# Refining a nanobody against a SpoVT-AbrB domain-containing protein

The target, a SpoVT-AbrB domain-containing protein from Eubacteriales: MSIAVIRNMDTQGRIIIPADIRKETGIRSGSTLEIATDGTTIRIRKCTPRNTGSKELRDFLEPLYKNIRCGLAISSTDCILASKGCYLPEGAQITEELRSLIQEGREMFSQSGLCPPVPDCSRKVAALFPVTLALASKKAALLLIPEPGRCLSGAECNCTRLIANMITRKCKPNE

The starting nanobody: DVQLQASGGGSVQAGGSLRLSCVASQNILSDGVAGWYRQVPGSQRERVALIASDLILYAGSVEGRFTISRDNAKNSIYLQMNNLKPEDSAVYYCRAMRGRSYWGQGTQVTVSS

Here is the predicted structure of the unmutated complex.
Amino acid sequence: MSIAVIRNMDTQGRIIIPADIRKETGIRSGSTLEIATDGTTIRIRKCTPRNTGSKELRDFLEPLYKNIRCGLAISSTDCILASKGCYLPEGAQITEELRSLIQEGREMFSQSGLCPPVPDCSRKVAALFPVTLALASKKAALLLIPEPGRCLSGAECNCTRLIANMITRKCKPNE
Amino acid sequence: DVQLQASGGGSVQAGGSLRLSCVASQNILSDGVAGWYRQVPGSQRERVALIASDLILYAGSVEGRFTISRDNAKNSIYLQMNNLKPEDSAVYYCRAMRGRSYWGQGTQVTVSS
């Protein structure tokens, strides 16, 4: 059963999420929430708990983005872990195509694009660079997701491979 | 209702050739990720060949001997298997991935020495 309630936003931009909605969605005090826009709609959802240190992953993407200005993401076989330069929220479920390619554990590249990263995405993953994360039972990869018509150079792929290697070295199991 | 039909298996002597075909009942083999897998009794399925756009991957044991191809007009993928060895004997399955994974029913390949 869907719950819909009407609330006024105060002058500070605050609203109270009603208790019934919090119960139905599993949101509790201290929960981390993602707030995003979709046209005139605001979407709010509970962030999936992560042990991967998603801030650390995003920090690797920043210098890469400064140099290649391309949509970037890090994904496990389950979901998106971090992104920059494209809208791929943490926890987004990836396509079966992308899961299968990540499971191969190999570098891959296609200028025309390999597969969409998530359902209903018009962009395609053009390059995939394996990374090893602290959750060693699941394979992961650093992805280049260019806008249509954007050609990736060998140098851009080499920079991305360097960052993928740095992520792997940084994310070794607890030491 | 989406169906993948694999065919072309059979018995051959070592050194022989076979060509496997996989036809989809709907357009799910073009513009997607597809491939061939094989399984011997008691083992897990292993990837033999995979095609994604212009990218092709082979298992090391078949590289140079097997060739995967795709015919978008016929909604089909193929596996040309040359210089077959007894260890290539298995049930071969085609797989298409377009939003979800679809599997063919398999075709038996038997290579005798």

The site on the target combined a helical stretch, bearing acidic Glu96, Glu97 and Glu104 alongside Ser100 and Leu101, with strand and loop residues including Arg106, Met108, Ser110, Ser112 and Leu114. The nanobody met the helix largely through CDR3 and framework Arg47, and the strand and loop through CDR2. Residues are numbered sequentially along each chain, not by an antibody scheme.

All structures and binding effects described here were computed, and none was measured. Each round modified the current lead, the best design up to that point.

## Round 1: L57M and R95M

Together, L57M in CDR2 and R95M in CDR3 were predicted to be severely damaging. In the starting nanobody, Leu57 rested against target Glu104, and Arg95 formed a salt bridge with target Glu96. The variant could not be placed reliably on the target. Methionine lacks arginine's positive charge, making the bridge a likely casualty, though either replacement could have contributed.

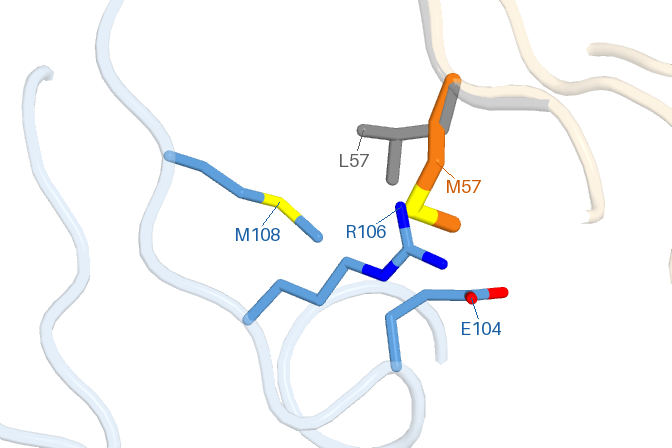
L57M laid onto the earlier design's pose, with the old side chain gray, the new one orange, and target Glu104, Arg106 and Met108 blue. Here and below, any dashes link polar atoms that lie close in one sampled model; the text follows the consensus of the predictions, so the two can differ.

## Round 2: R98Y and S101D

Computed binding went down sharply with the CDR3 replacements R98Y and S101D. Binder Arg98 had only grazed target Glu97, while binder Ser101 lay against target Glu96. No dependable arrangement emerged for the variant. Removing a positive charge and adding a negative one beside two glutamates plausibly caused repulsion.

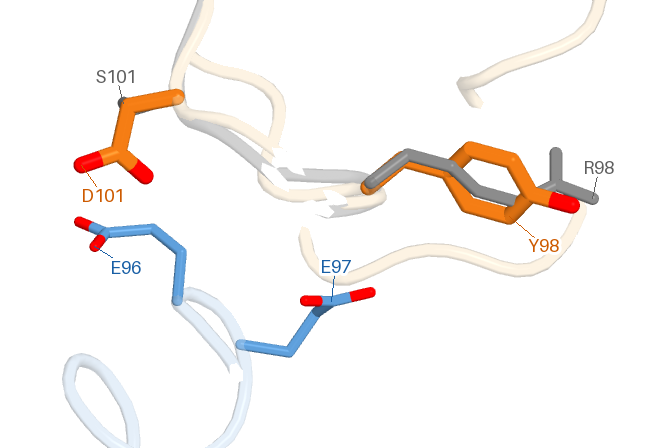
S101D and R98Y superimposed on the earlier design's pose, near target Glu96 and Glu97.

## Round 3: R95F

On its own, R95F was computed to be highly unfavorable. The nanobody's position became uncertain once its Arg95, the partner of target Glu96, was gone. Phenylalanine offers bulk but neither charge nor side-chain hydrogen-bond donors, so it was probably a poor match for a carboxylate.

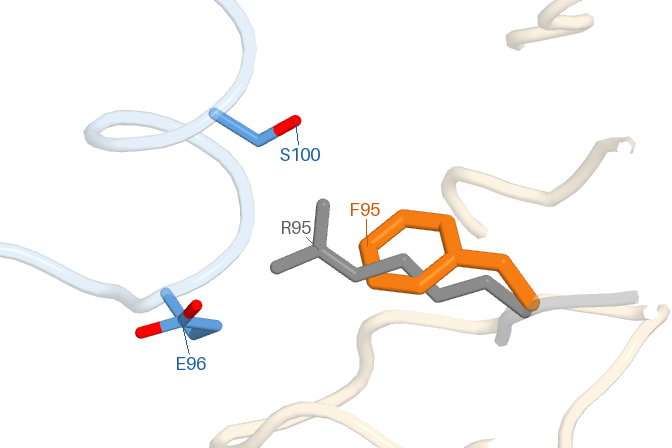
R95F laid onto the earlier design's pose, with target Glu96 and Ser100.

## Round 4: M97N

The CDR3 replacement M97N left the nanobody far less likely to bind, by the model. Binder Met97 had nestled against target Glu97 and Ser100, whereas the variant found no convincing placement. Shorter, polar asparagine may have been unable to cover the helix surface as flexible methionine did.

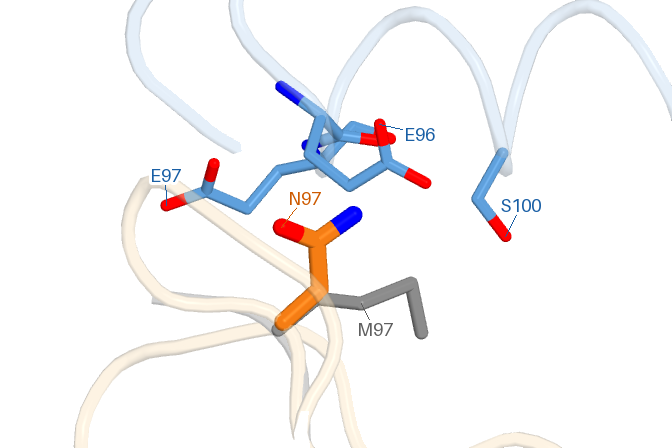
M97N overlaid on the earlier design's pose, beside target Glu96, Glu97 and Ser100.

## Round 5: R95Q

R95Q was predicted to be harmful, though less so than R95F. The salt bridge to target Glu96 disappeared, and binder Gln95 made no lasting contact. Binder Leu57 also moved from target Glu104 to Met108. Glutamine is polar but neutral, which suggested that position 95 needed arginine's charge or reach.

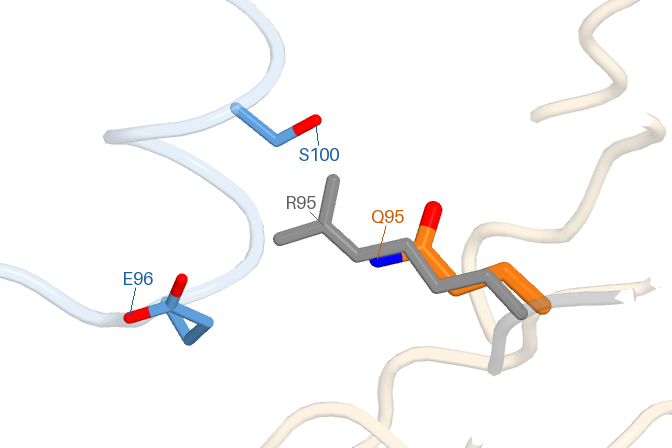
R95Q with target Glu96 and Ser100.

## Round 6: Y58T and R98V

The pairing of Y58T in CDR2 with R98V in CDR3 was predicted to be tolerated, with no clear change. Before and after, binder position 58 merely brushed target Arg106, and position 98 did the same with target Glu97. Binder Leu57 gained contact with target Met108. Both replaced side chains appeared peripheral, and the starting design remained the current lead.

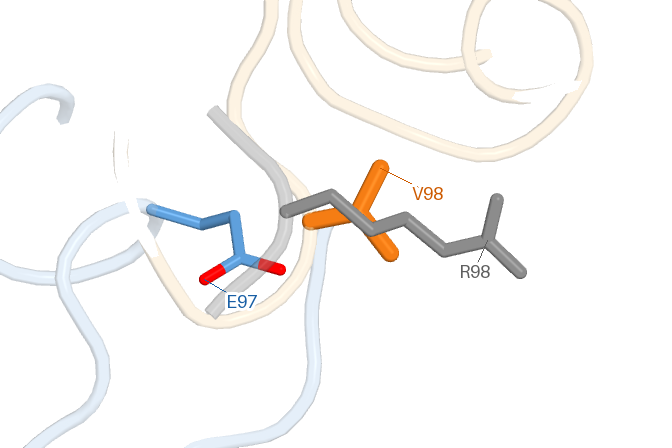
R98V beside target Glu97.

## Round 7: Y58N and R100N

With Y58N in CDR2 and R100N in CDR3, computed binding went up, and both were carried forward in the current lead. Old and new side chains alike made only glancing contact, binder position 58 with target Arg106 and position 100 with target Glu96. Binder Leu57 picked up target Met108, but that had also happened in rounds 5 and 6 without a gain. The contacts therefore did not explain the improvement, and neither replacement could be credited alone.

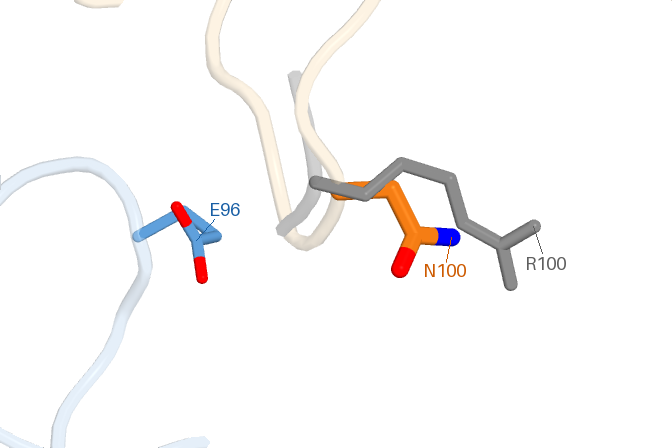
R100N beside target Glu96.

## Round 8: N100T

N100T was predicted to be harmless but brought no benefit. Threonine, like asparagine, only skimmed target Glu96, suggesting that either small, neutral side chain suited this edge of the interface. The current lead kept Asn100.

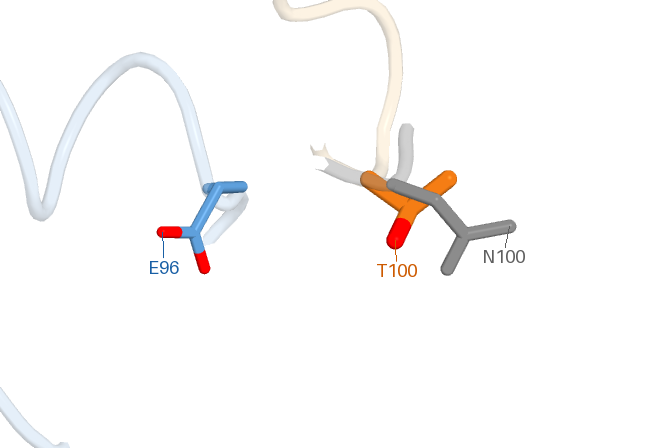
N100T next to target Glu96.

## Round 9: S53G

In CDR2, S53G was predicted to be advantageous, and it joined the current lead. Binder Ser53 had hydrogen-bonded to target Ser110, Ser112 and the backbone of Gly113, all of which glycine touched only lightly. Its neighbors gained, however: binder Leu50 settled against target Leu101, binder Ala52 met target Leu114, and the backbone of binder Asp54 hydrogen-bonded to target Ser110.

Glycine's small size and backbone freedom may have let CDR2 sit more closely. A residue's own hydrogen bonds can be worth giving up when the surrounding loop fits better.

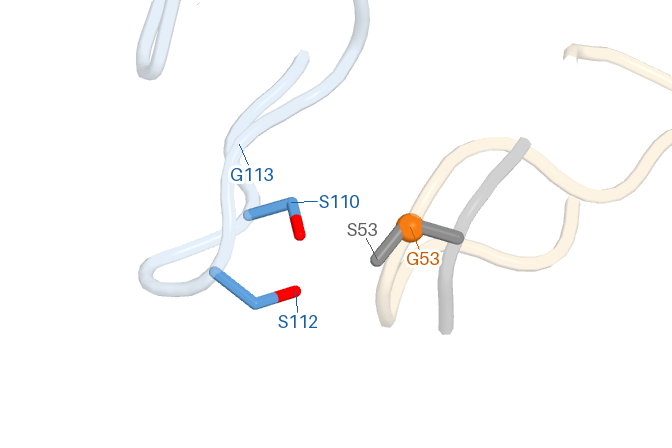
S53G with target Ser110, Ser112 and Gly113.

## Round 10: L57W and S101N

Combining L57W with S101N was computed to be strongly unfavorable. In the current lead, Leu57 lay against target Glu104 and Arg106, and binder Ser101 against target Glu96. The variant had no trustworthy modelled position. Both replacements added bulk, so crowding was possible at either place.

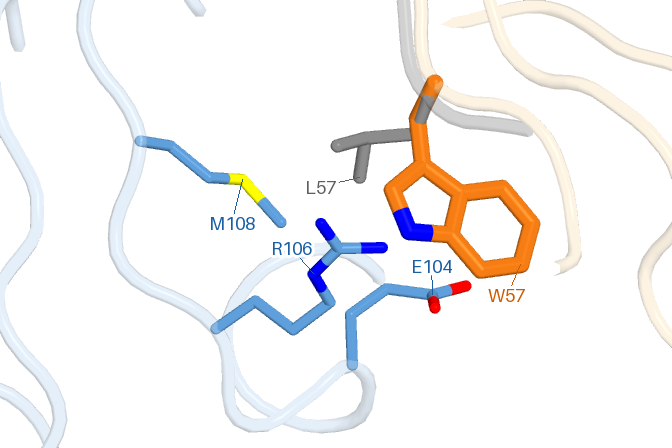
L57W placed on the earlier design's pose, among target Glu104, Arg106 and Met108.

## Round 11: L50R and L57E

Computed binding went down steeply with the CDR2 replacements L50R and L57E. Two salt bridges did form, binder Arg50 with target Glu104 and binder Glu57 with target Arg106. But position 50 gave up its hydrophobic contact with target Leu101 and put a positive charge near target Arg106, while binder Arg47 lost its packing against target Glu104. Charged groups are costly to strip of water, and the new pairs apparently could not repay these losses.

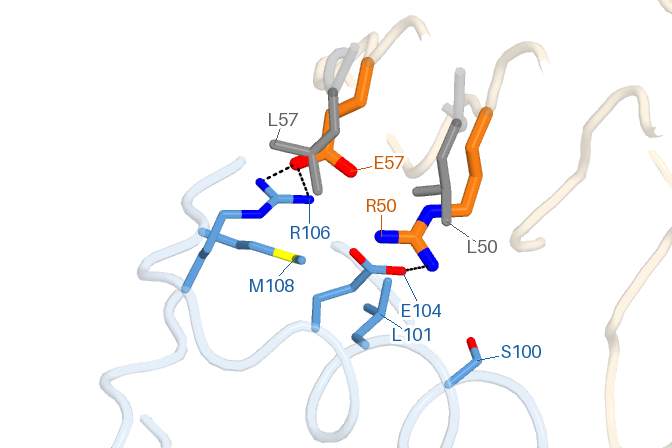
L50R and L57E with target Ser100, Leu101, Glu104, Arg106 and Met108.

## Round 12: A52P

A52P in CDR2 was predicted to be very harmful. Proline kept alanine's contacts with target Leu101 and Leu114, and other contacts appeared, including a backbone hydrogen bond between binder Gly53 and target Leu114. Yet binder Asp54 lost two hydrogen bonds, one from its backbone to target Ser110 and one to the backbone of target Ser112. The rigid ring may have pulled the loop out of alignment.

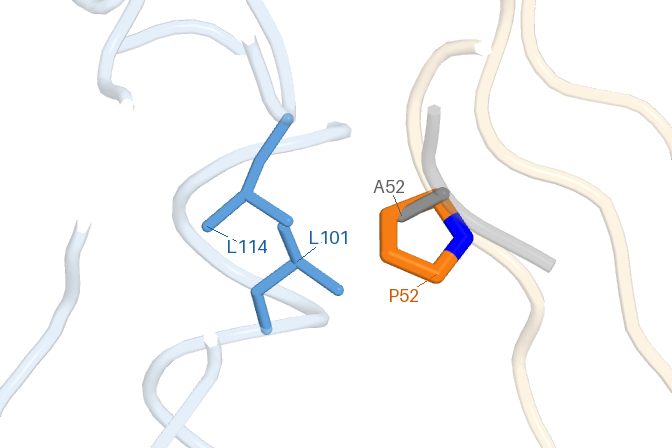
A52P against target Leu101 and Leu114.

## Round 13: D54Q

By the model, D54Q in CDR2 made the nanobody less likely to bind. Glutamine preserved the backbone hydrogen bond to target Ser110 and leaned on target Ser112, but aspartate's other hydrogen bonds to both serines vanished. A short carboxylate seemed better placed to accept them than a longer amide.

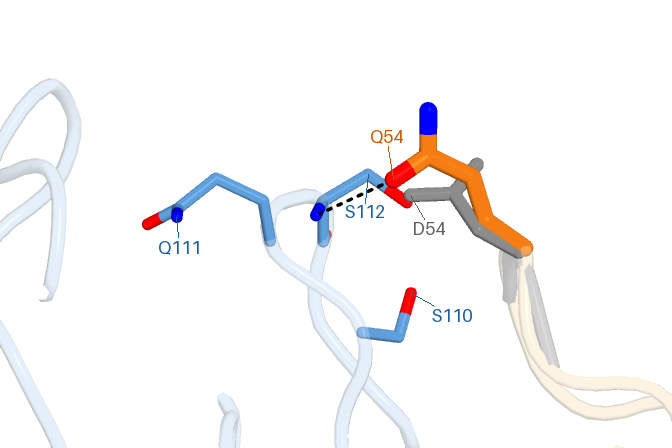
D54Q with target Ser110, Gln111 and Ser112.

## Round 14: A52P and N100R

A52P with N100R, which restored the original arginine, was predicted to be heavily damaging. Binder Pro52 again touched target Leu101 and Leu114, and binder Asp54 lost the same two hydrogen bonds as in round 12. Binder Arg100 made no stable contact, where asparagine had grazed target Glu96. Proline alone had already caused a large drop, so this revealed little about position 100.

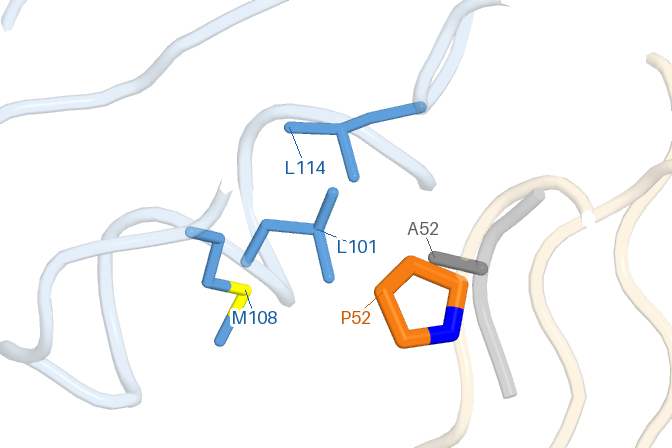
A52P near target Leu101, Met108 and Leu114.

## Round 15: L50V and S101T

L50V and S101T together were computed to be markedly unfavorable. Binder Val50 no longer reached target Leu101, and binder Thr101 scarcely met target Glu96, where serine had fitted closely. The nanobody shifted, and its Arg95 lost the salt bridge to target Glu96. Even conservative replacements can evidently disturb the whole modelled arrangement, although their separate roles remained unresolved.

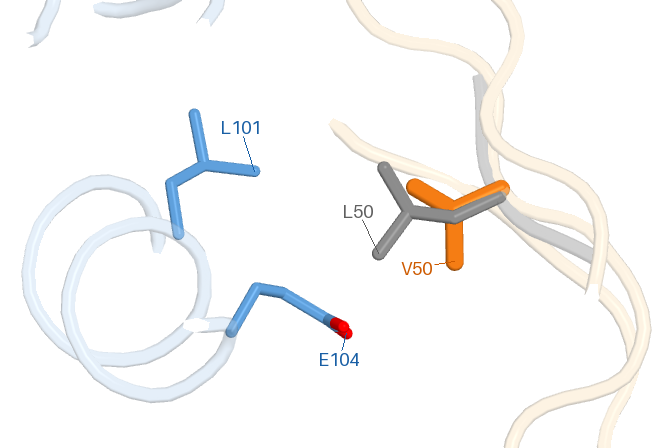
L50V with target Leu101 and Glu104.

## Round 16: G53T and D54Y

After G53T and D54Y, computed binding went far down. Binder Gly53 had lightly touched the target's loop while binder Asp54 bonded to target Ser110 and Ser112, but the variant could not be positioned with confidence. Branched threonine and bulky tyrosine probably crowded this region while removing the carboxylate's hydrogen bonds.

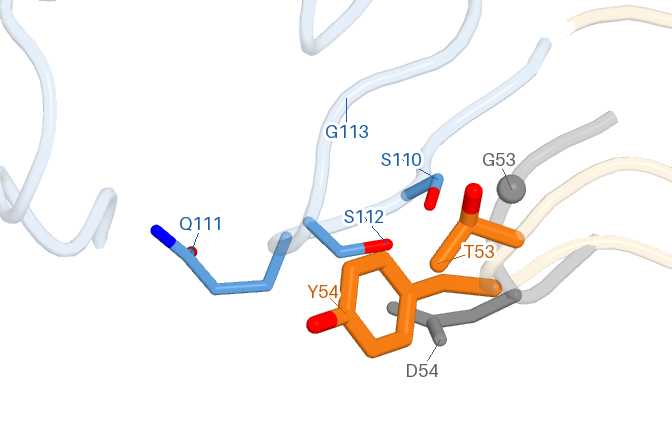
D54Y and G53T laid onto the earlier design's pose, with target Ser110, Gln111, Ser112 and Gly113.

## The final design

The best design carried S53G, Y58N and R100N. It had a confidently modelled interface and was far more likely to bind, by the model, than the starting nanobody.

Its sequence: DVQLQASGGGSVQAGGSLRLSCVASQNILSDGVAGWYRQVPGSQRERVALIAGDLILNAGSVEGRFTISRDNAKNSIYLQMNNLKPEDSAVYYCRAMRGNSYWGQGTQVTVSS

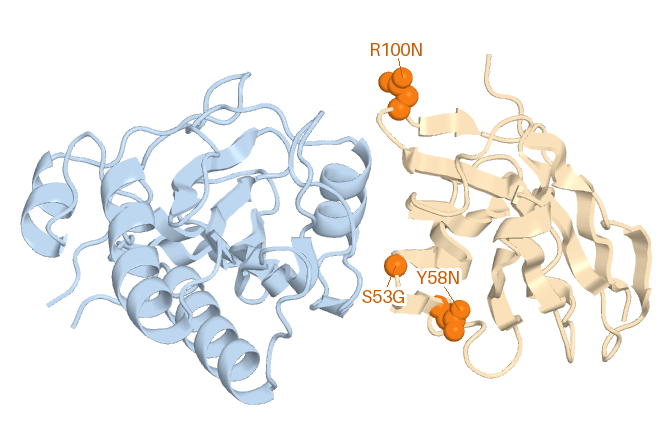
The final complex, with the target pale blue, the binder pale orange and the side chains that differ from the start as orange spheres.

## What this target wants from a binder

Along the target's acidic helix, the predictions favored binder Arg95 for its salt bridge with target Glu96, and long, flexible binder Met97 against target Glu97 and Ser100. Binder Arg47 paired with target Glu104, and binder Val33 and Gly99 contacted target Glu97, though these three were never varied.

In the binder's CDR2, they favored glycine at 53, alanine at 52 against target Leu101 and Leu114, and aspartate at 54 for target Ser110 and Ser112. Binder Leu50, Leu57 and small Ser101 also seemed worth keeping, although they were only changed in paired replacements. Asparagines at peripheral binder positions 58 and 100 were favored as a pair.

The predictions argued against neutral replacements for binder Arg95, a short polar residue at 97, proline at 52, larger side chains at 53 and 54, and trading the two CDR2 leucines at 50 and 57 for charged residues, even when new salt bridges formed.